# Designing an antibody against an OmpR family regulator

The target is a DNA-binding response regulator of the OmpR family from Phyllobacterium.

Target sequence: MTHLSKILIIVPDRGFRRSIEFALEVEGYKAVSFSTMDAASDEIQASKADCAVIDETALKNDSASWNTLRHVPIPVIMLVDRAHPFPEASFVRFLIKPVFGNALITEIRKLTGDKPDPSDTSLRENP

Starting antibody Fv, numbered sequentially along each chain: VH: EVQLVESGGGLVQPGGSLRLSCAASGFTFSDYQMHWVRQAPGKGLEWVAAIVLILGFSYYADSVKGRFTISADTSKNTAYLQMNSLRAEDTAVYYCSRSESKYPLDVWGQGTLVTVSS VL: DIQMTQSPSSLSASVGDRVTITCRASQDIDNSLAWYQQKPGKAPKLLIYSADDLASGVPSRFSGSRSGTDFTLTISSLQPEDFATYYCQQGYRGLLTFGQGTKVEIK

Predicted structure:
Amino acid sequence: MTHLSKILIIVPDRGFRRSIEFALEVEGYKAVSFSTMDAASDEIQASKADCAVIDETALKNDSASWNTLRHVPIPVIMLVDRAHPFPEASFVRFLIKPVFGNALITEIRKLTGDKPDPSDTSLRENP
Amino acid sequence: EVQLVESGGGLVQPGGSLRLSCAASGFTFSDYQMHWVRQAPGKGLEWVAAIVLILGFSYYADSVKGRFTISADTSKNTAYLQMNSLRAEDTAVYYCSRSESKYPLDVWGQGTLVTVSS
Amino acid sequence: DIQMTQSPSSLSASVGDRVTITCRASQDIDNSLAWYQQKPGKAPKLLIYSADDLASGVPSRFSGSRSGTDFTLTISSLQPEDFATYYCQQGYRGLLTFGQGTKVEIK
Repeated sequence: MTHLSKILIIVPDRGFRRSIEFALEVEGYKAVSFSTMDAASDEIQASKADCAVIDETALKNDSASWNTLRHVPIPVIMLVDRAHPFPEASFVRFLIKPVFGNALITEIRKLTGDKPDPSDTSLRENP
Repeated sequence: EVQLVESGGGLVQPGGSLRLSCAASGFTFSDYQMHWVRQAPGKGLEWVAAIVLILGFSYYADSVKGRFTISADTSKNTAYLQMNSLRAEDTAVYYCSRSESKYPLDVWGQGTLVTVSS
Repeated sequence: DIQMTQSPSSLSASVGDRVTITCRASQDIDNSLAWYQQKPGKAPKLLIYSADDLASGVPSRFSGSRSGTDFTLTISSLQPEDFATYYCQQGYRGLLTFGQGTKVEIK
């Protein structure tokens, strides 16, 4: 029995969202994607995914929206345009866009404890 | 109208190099992922490479890894396949194609023939 | 790697026949399967995605179905323009893989 990690993707921009789906699925993850936090609400509350990748553009830029991340029951990787001081988000990891290379995959592996299957070493990164 | 047009195929000796181009038009290039698929004469389809434009990831079939490089220039709406250390078994028609996510390959170019022969 | 095994490798049929082509995945791929048609000297053309969704502009005589890891392309009444080679392709996980193709020939 092989149980592959499930990753939620919440990214409003369609091209970016689809790109992340592609990369995660090549790496062997199950990717479930949404354009808004509201659309993802049921999946988040089900707590069955191993982590969520959320673009900050899916949140309003106010403290109430960011505070809701404290109640997300799974680990979160936030994609941000620049470094933010988020004092209430120690359980949240940040990646500054544009995201290149293995940065996203590396953070997901840290949060899920997954290691790539040796057979999945076909990946070749562009600089 | 959505189009993909390949160019750059030709006759090349074993060990040689060739660069294929795939010019895209009629759609927002950065919304899609670009692929190369090849077909040896009389044979089936073989997926070769893909580039995930926004993330900058490239993926390759084992048969071409280390010899081929896929790239793109979003300002020119063009994908490329740099083929080095060519072998006789690389002889094929090379198609470019696009996908929104990982699949399906919904639009294909007409193909460009690469012949690797002494 | 997910292997896709098509059967038959070729078949002969007459205009008006019902034709079925099967593709078996080596493991569960959910609905992540596409079918393509390729005529000699032409690029492949997408027919079906998500196992049973018809691509835009594809005639309704084409249909797809799934039973577990077995996928079927059906042409309900074969037309002269349907003599071609058909490929399945999985897009579930890992790298993309094609079946080996099924050539449909005139009887």

All structures and outcomes here are computed predictions, and real binding may differ.

## VH I54H

We begin in CDR-H2, replacing VH I54, which rests against the target's G15 and F16, with histidine. The substitution is expected to help, and this variant becomes the current lead. Histidine keeps both contacts and also reaches target S19, probably because a flat, polar ring suits a helix surface that mixes aromatic and hydroxyl groups.

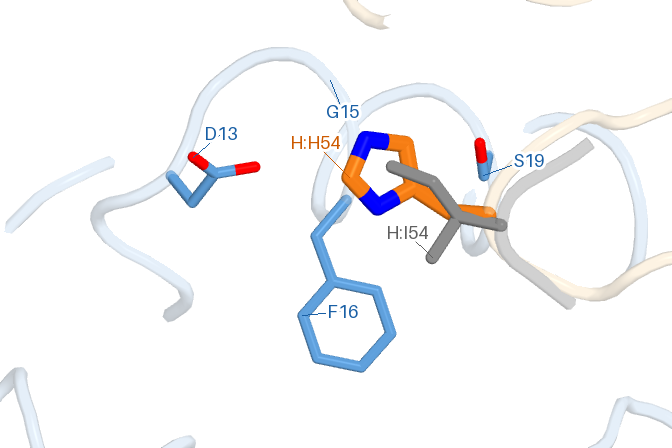
VH I54H beside target D13, G15, F16 and S19, with the old side chain gray, the new one orange and target residues blue. Throughout, dashed lines are the polar contacts of just the one model drawn; the text follows the consensus of the predictions, so the two can differ.

## VH G56E and VH K102R

Next comes a pair. VH G56 only grazes target E125 and N126, while VH K102, in CDR-H3, lies against target F22 and E25. The variant comes out behind in the prediction. The glutamate meets target F100, and the arginine keeps the lysine's partners. Losing glycine's flexibility could strain the loop, but this variant cannot separate the two substitutions.

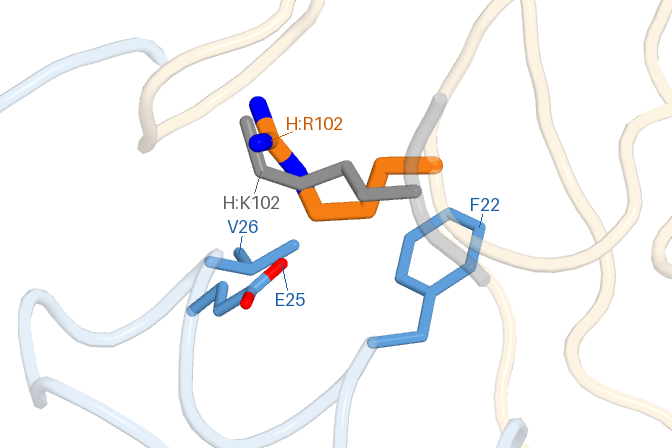
VH K102R with target F22, E25 and V26.

## VH K102R

Now we take K102R alone, again replacing the lysine that contacts target F22 and E25. It is expected to reduce affinity, so the lysine stays. Arginine retains both neighbors and even forms a salt bridge with E25, so the contacts do not explain the result. Notice that an added charge pair is no guarantee of a better design.

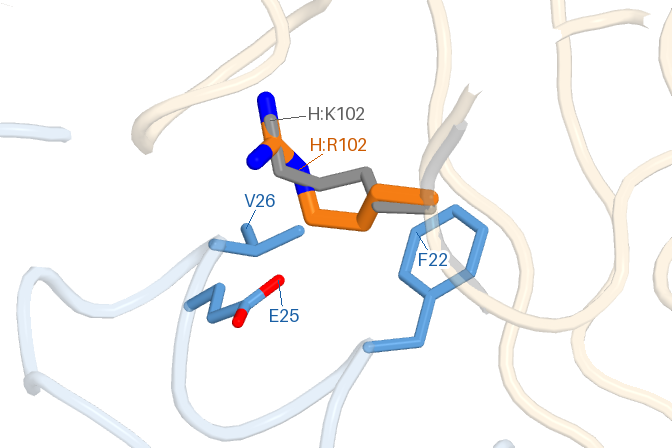
VH K102R alongside target F22, E25 and V26.

## VH H35Y and VL G94L

VH H35 touches target F22, and VL G94, in CDR-L3, makes a backbone hydrogen bond with target E25. Enlarging both is predicted to destabilize the complex, and we keep the current lead.

The leucine reaches target F22, V26 and L123 and hydrogen-bonds through its backbone to target D120, but the E25 bond disappears. The tyrosine hardly meets F22, VH A50 loses that ring, and the hydrogen bonds from VH Q33 to target S19 and VH S101 to target E21 go. Crowding around F22 is a plausible cause.

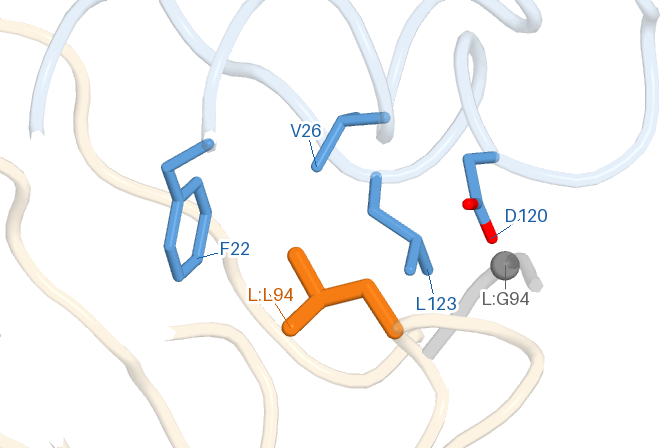
VL G94L with target F22, V26, D120 and L123, the old binder overlaid on the new pose.

## VH L55H and VL G94T

Here VH L55, which sits against target S19 and I20, changes together with VL G94, the backbone partner of target E25. The pair is expected to hurt badly and is dropped. No reliable bound arrangement emerges. A polar ring may suit I20 poorly, or branched threonine may distort CDR-L3; we cannot tell which matters.

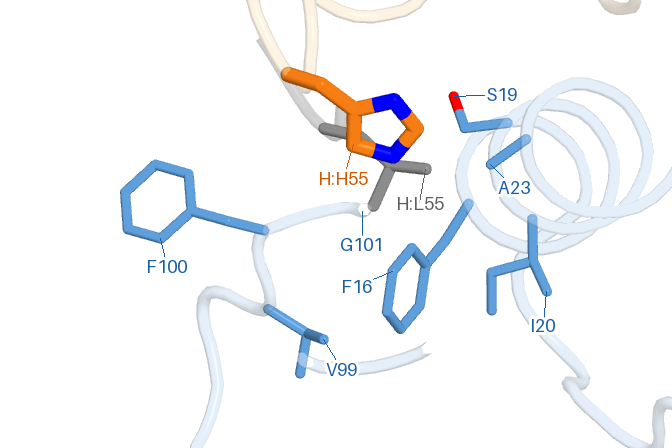
VH L55H with target F16, S19, I20, A23, V99, F100 and G101.

## VH F57Y

What about adding a hydroxyl to VH F57, which leans on target G101 and N102? The prediction is essentially unchanged, so the current lead stands. Tyrosine contacts target A23, G101 and R124 and hydrogen-bonds to the G101 backbone, but gives up N102. The new bond may simply repay the cost of taking the hydroxyl out of water.

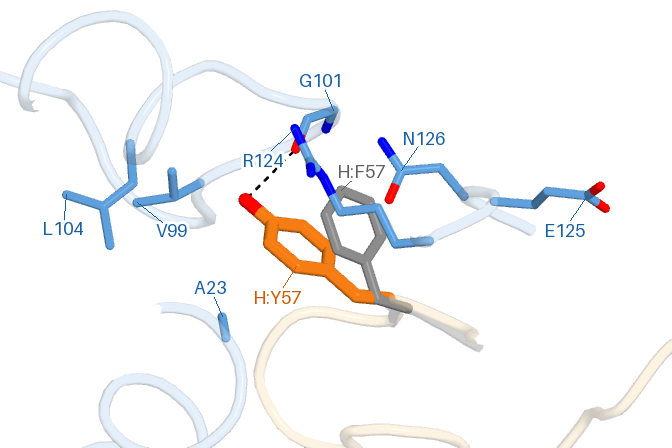
VH F57Y with target A23, V99, G101, L104, R124, E125 and N126.

## VH F57M and VH S58T

We again replace VH F57, next to target G101 and N102, this time along with VH S58, which brushes target L123 and R124. This variant comes out ahead in the prediction, and both substitutions are carried forward.

Methionine keeps G101, threonine has no lasting target contact, and nearby VH L55 gains a backbone hydrogen bond with G101. Perhaps the flexible methionine lets the loop settle closer, or threonine steadies its shape. The credit belongs to the pair.

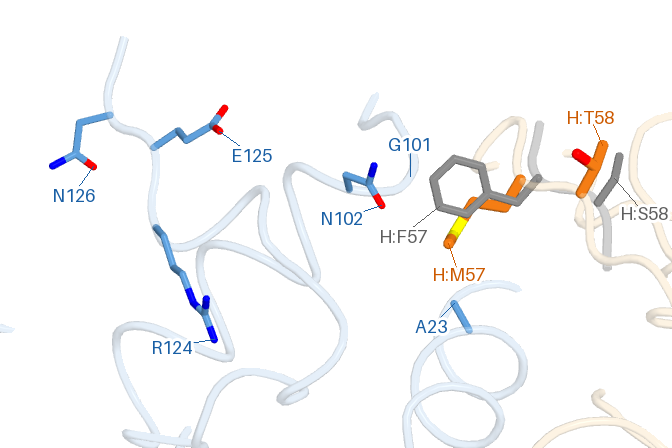
VH F57M and VH S58T with target A23, G101, N102, R124, E125 and N126.

## VH H54Q and VL G94M

In the current lead, VH H54 covers target G15, F16 and S19 and hydrogen-bonds to the F16 backbone, while VL G94 still bonds to target E25. Replacing both is expected to reduce affinity, so neither is kept.

Glutamine retains only F16, and methionine trades the E25 bond for contact with target F22. VH D31 also ends up near target D13, another negative charge. Lost hydrogen bonds and repulsion could each contribute.

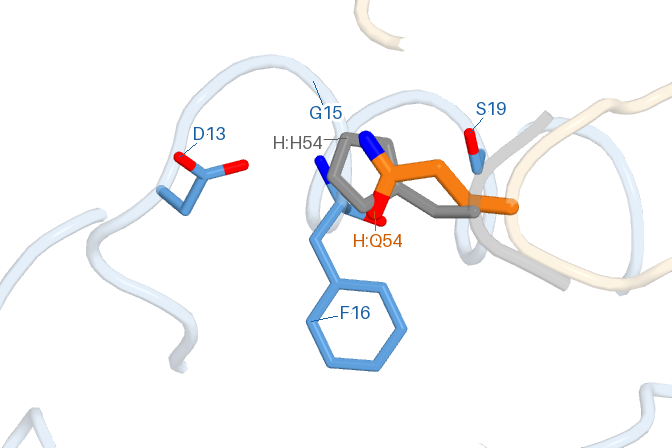
VH H54Q with target D13, G15, F16 and S19.

## VH Y59D

VH Y59 lays its ring against target F22 and V26. Aspartate here is predicted to destabilize the complex severely, and the tyrosine stays. The variant has no dependable bound structure. Most likely, a short, charged side chain cannot cover this hydrophobic patch, and the target's acidic E25 and E27 may repel it.

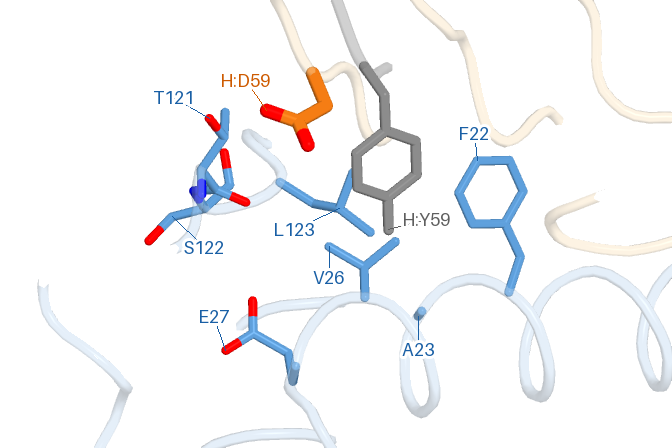
VH Y59D with target F22, A23, V26, E27, T121, S122 and L123.

## VH S99T

VH S99, in CDR-H3, makes only glancing contact with target F22. Threonine is expected neither to help nor to hurt, and we retain serine. The contact stays marginal, although VH K102 picks up target V26. There seems to be room for a methyl group, but little for it to do.

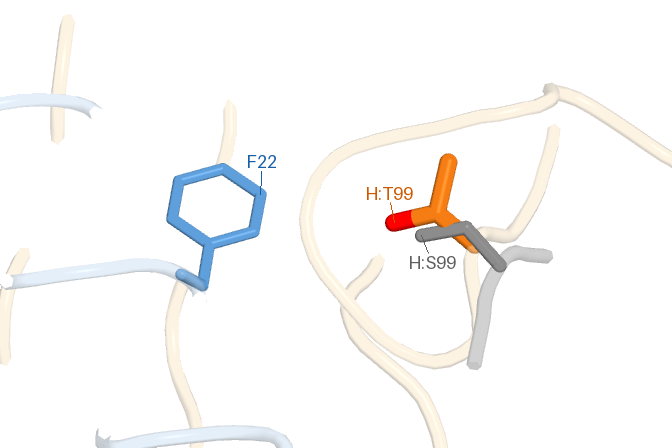
VH S99T with target F22.

## VH H35F

We return to VH H35, beside target F22, and try phenylalanine alone. The variant falls behind in the prediction and is set aside. The new ring still meets F22, and VH E100 gains a salt bridge with target R18, but VH K102 leaves target E25 and VH S101 loses its bond to target E21. That bond also vanished in the variant containing H35Y, suggesting that larger rings here displace CDR-H3.

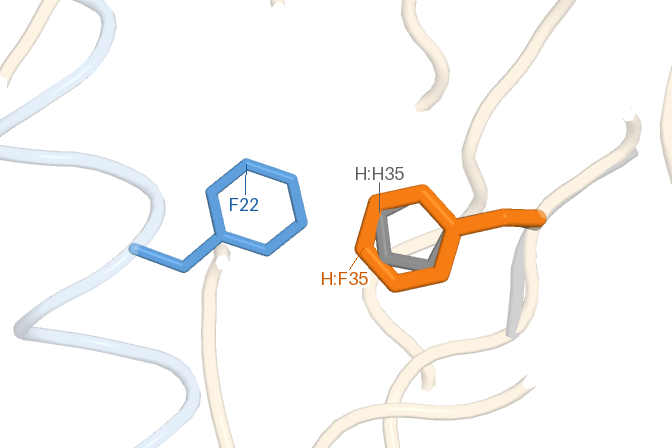
VH H35F with target F22.

## VL Y92P

Over in CDR-L3, VL Y92 only skims target L4 and E25. Proline is expected to enhance affinity, giving us a new current lead.

The antibody shifts on the target. Proline nestles against target F22 and makes a backbone hydrogen bond with target V26. VH D31 gains target G15, VH Y59 bonds to target E27, and VH E100 packs against target R18, while VH Q33 lets go of target S19 and VH A50 of F22. Proline's compact, rigid ring probably shapes the loop for this fit.

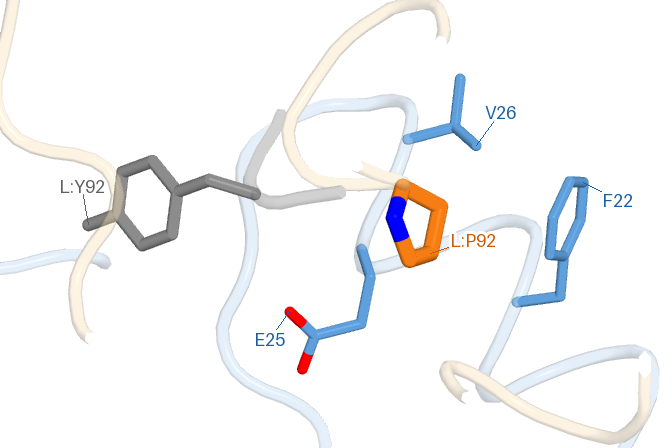
VL Y92P with target F22, E25 and V26, the old binder overlaid on the new pose.

## VL G94S

After that shift, VL G94 makes its backbone hydrogen bond with target V26. With serine, the prediction comes out about level, so glycine remains. Serine scarcely touches V26, and both its own backbone bond and that of VL P92 to V26 are lost. The contacts do not explain why this costs so little.

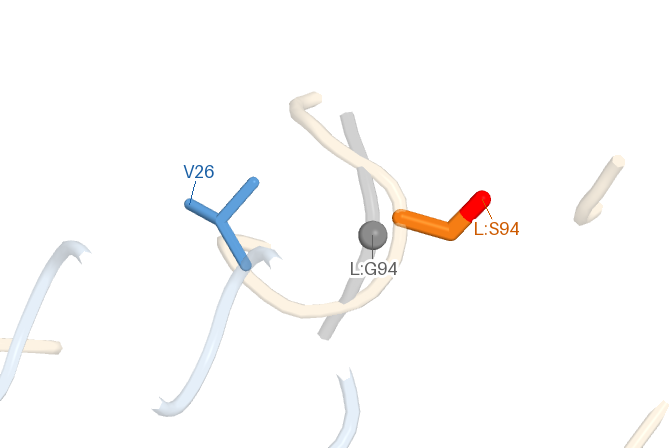
VL G94S with target V26.

## VL P92N

Now asparagine replaces VL P92, which touches target F22 and bonds to the backbone of target V26. This is expected to hurt, and proline stays. Asparagine only brushes target E25. The VH contacts with target G15, E27 and R18 that arrived with proline disappear, and earlier ones with S19 and F22 return, supporting the idea that proline holds the shifted arrangement.

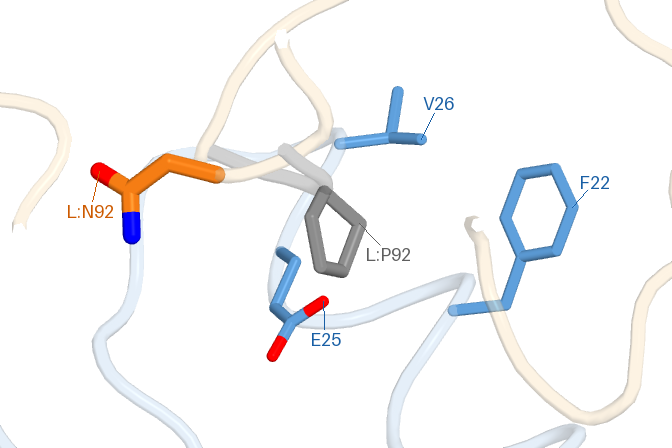
VL P92N with target F22, E25 and V26.

## What this target wants

The best design carries VH I54H, VH F57M, VH S58T and VL Y92P. It comes out far ahead of the start in the prediction, with a confidently modelled interface.

Final sequence: VH: EVQLVESGGGLVQPGGSLRLSCAASGFTFSDYQMHWVRQAPGKGLEWVAAIVLHLGMTYYADSVKGRFTISADTSKNTAYLQMNSLRAEDTAVYYCSRSESKYPLDVWGQGTLVTVSS VL: DIQMTQSPSSLSASVGDRVTITCRASQDIDNSLAWYQQKPGKAPKLLIYSADDLASGVPSRFSGSRSGTDFTLTISSLQPEDFATYYCQQGPRGLLTFGQGTKVEIK

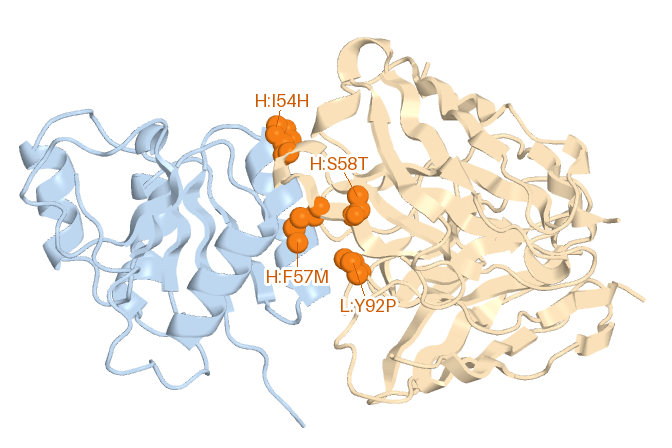
The final complex, with the target pale blue, the binder pale orange and side chains that differ from the start as orange spheres.

The predictions favor a close fit around the target helix carrying F22. That ring is surrounded by VH Q33, H35, V52 and Y59 and VL P92. Among the residues tried, the preferences are an aromatic ring at VH 59 to cover target F22 and V26, histidine at VH 35, and rigid proline at VL 92.

Toward the start of the helix, they favor histidine at VH 54 against target G15, F16 and S19. VH L55 supplies hydrophobic contact with target F16 and I20 and a backbone bond to target G101, supported by the VH M57 and T58 pair. CDR-H3 handles the charges: VH E100 pairs with target R14 and R18, VH S101 bonds to target E21, and lysine is preferred to arginine at VH 102, beside target E25.

The predictions argue against aspartate at VH 59, larger rings at VH 35 and asparagine at VL 92. At VL 94, glycine or serine is the safer choice, although larger residues appear only in paired substitutions and their own effect remains uncertain.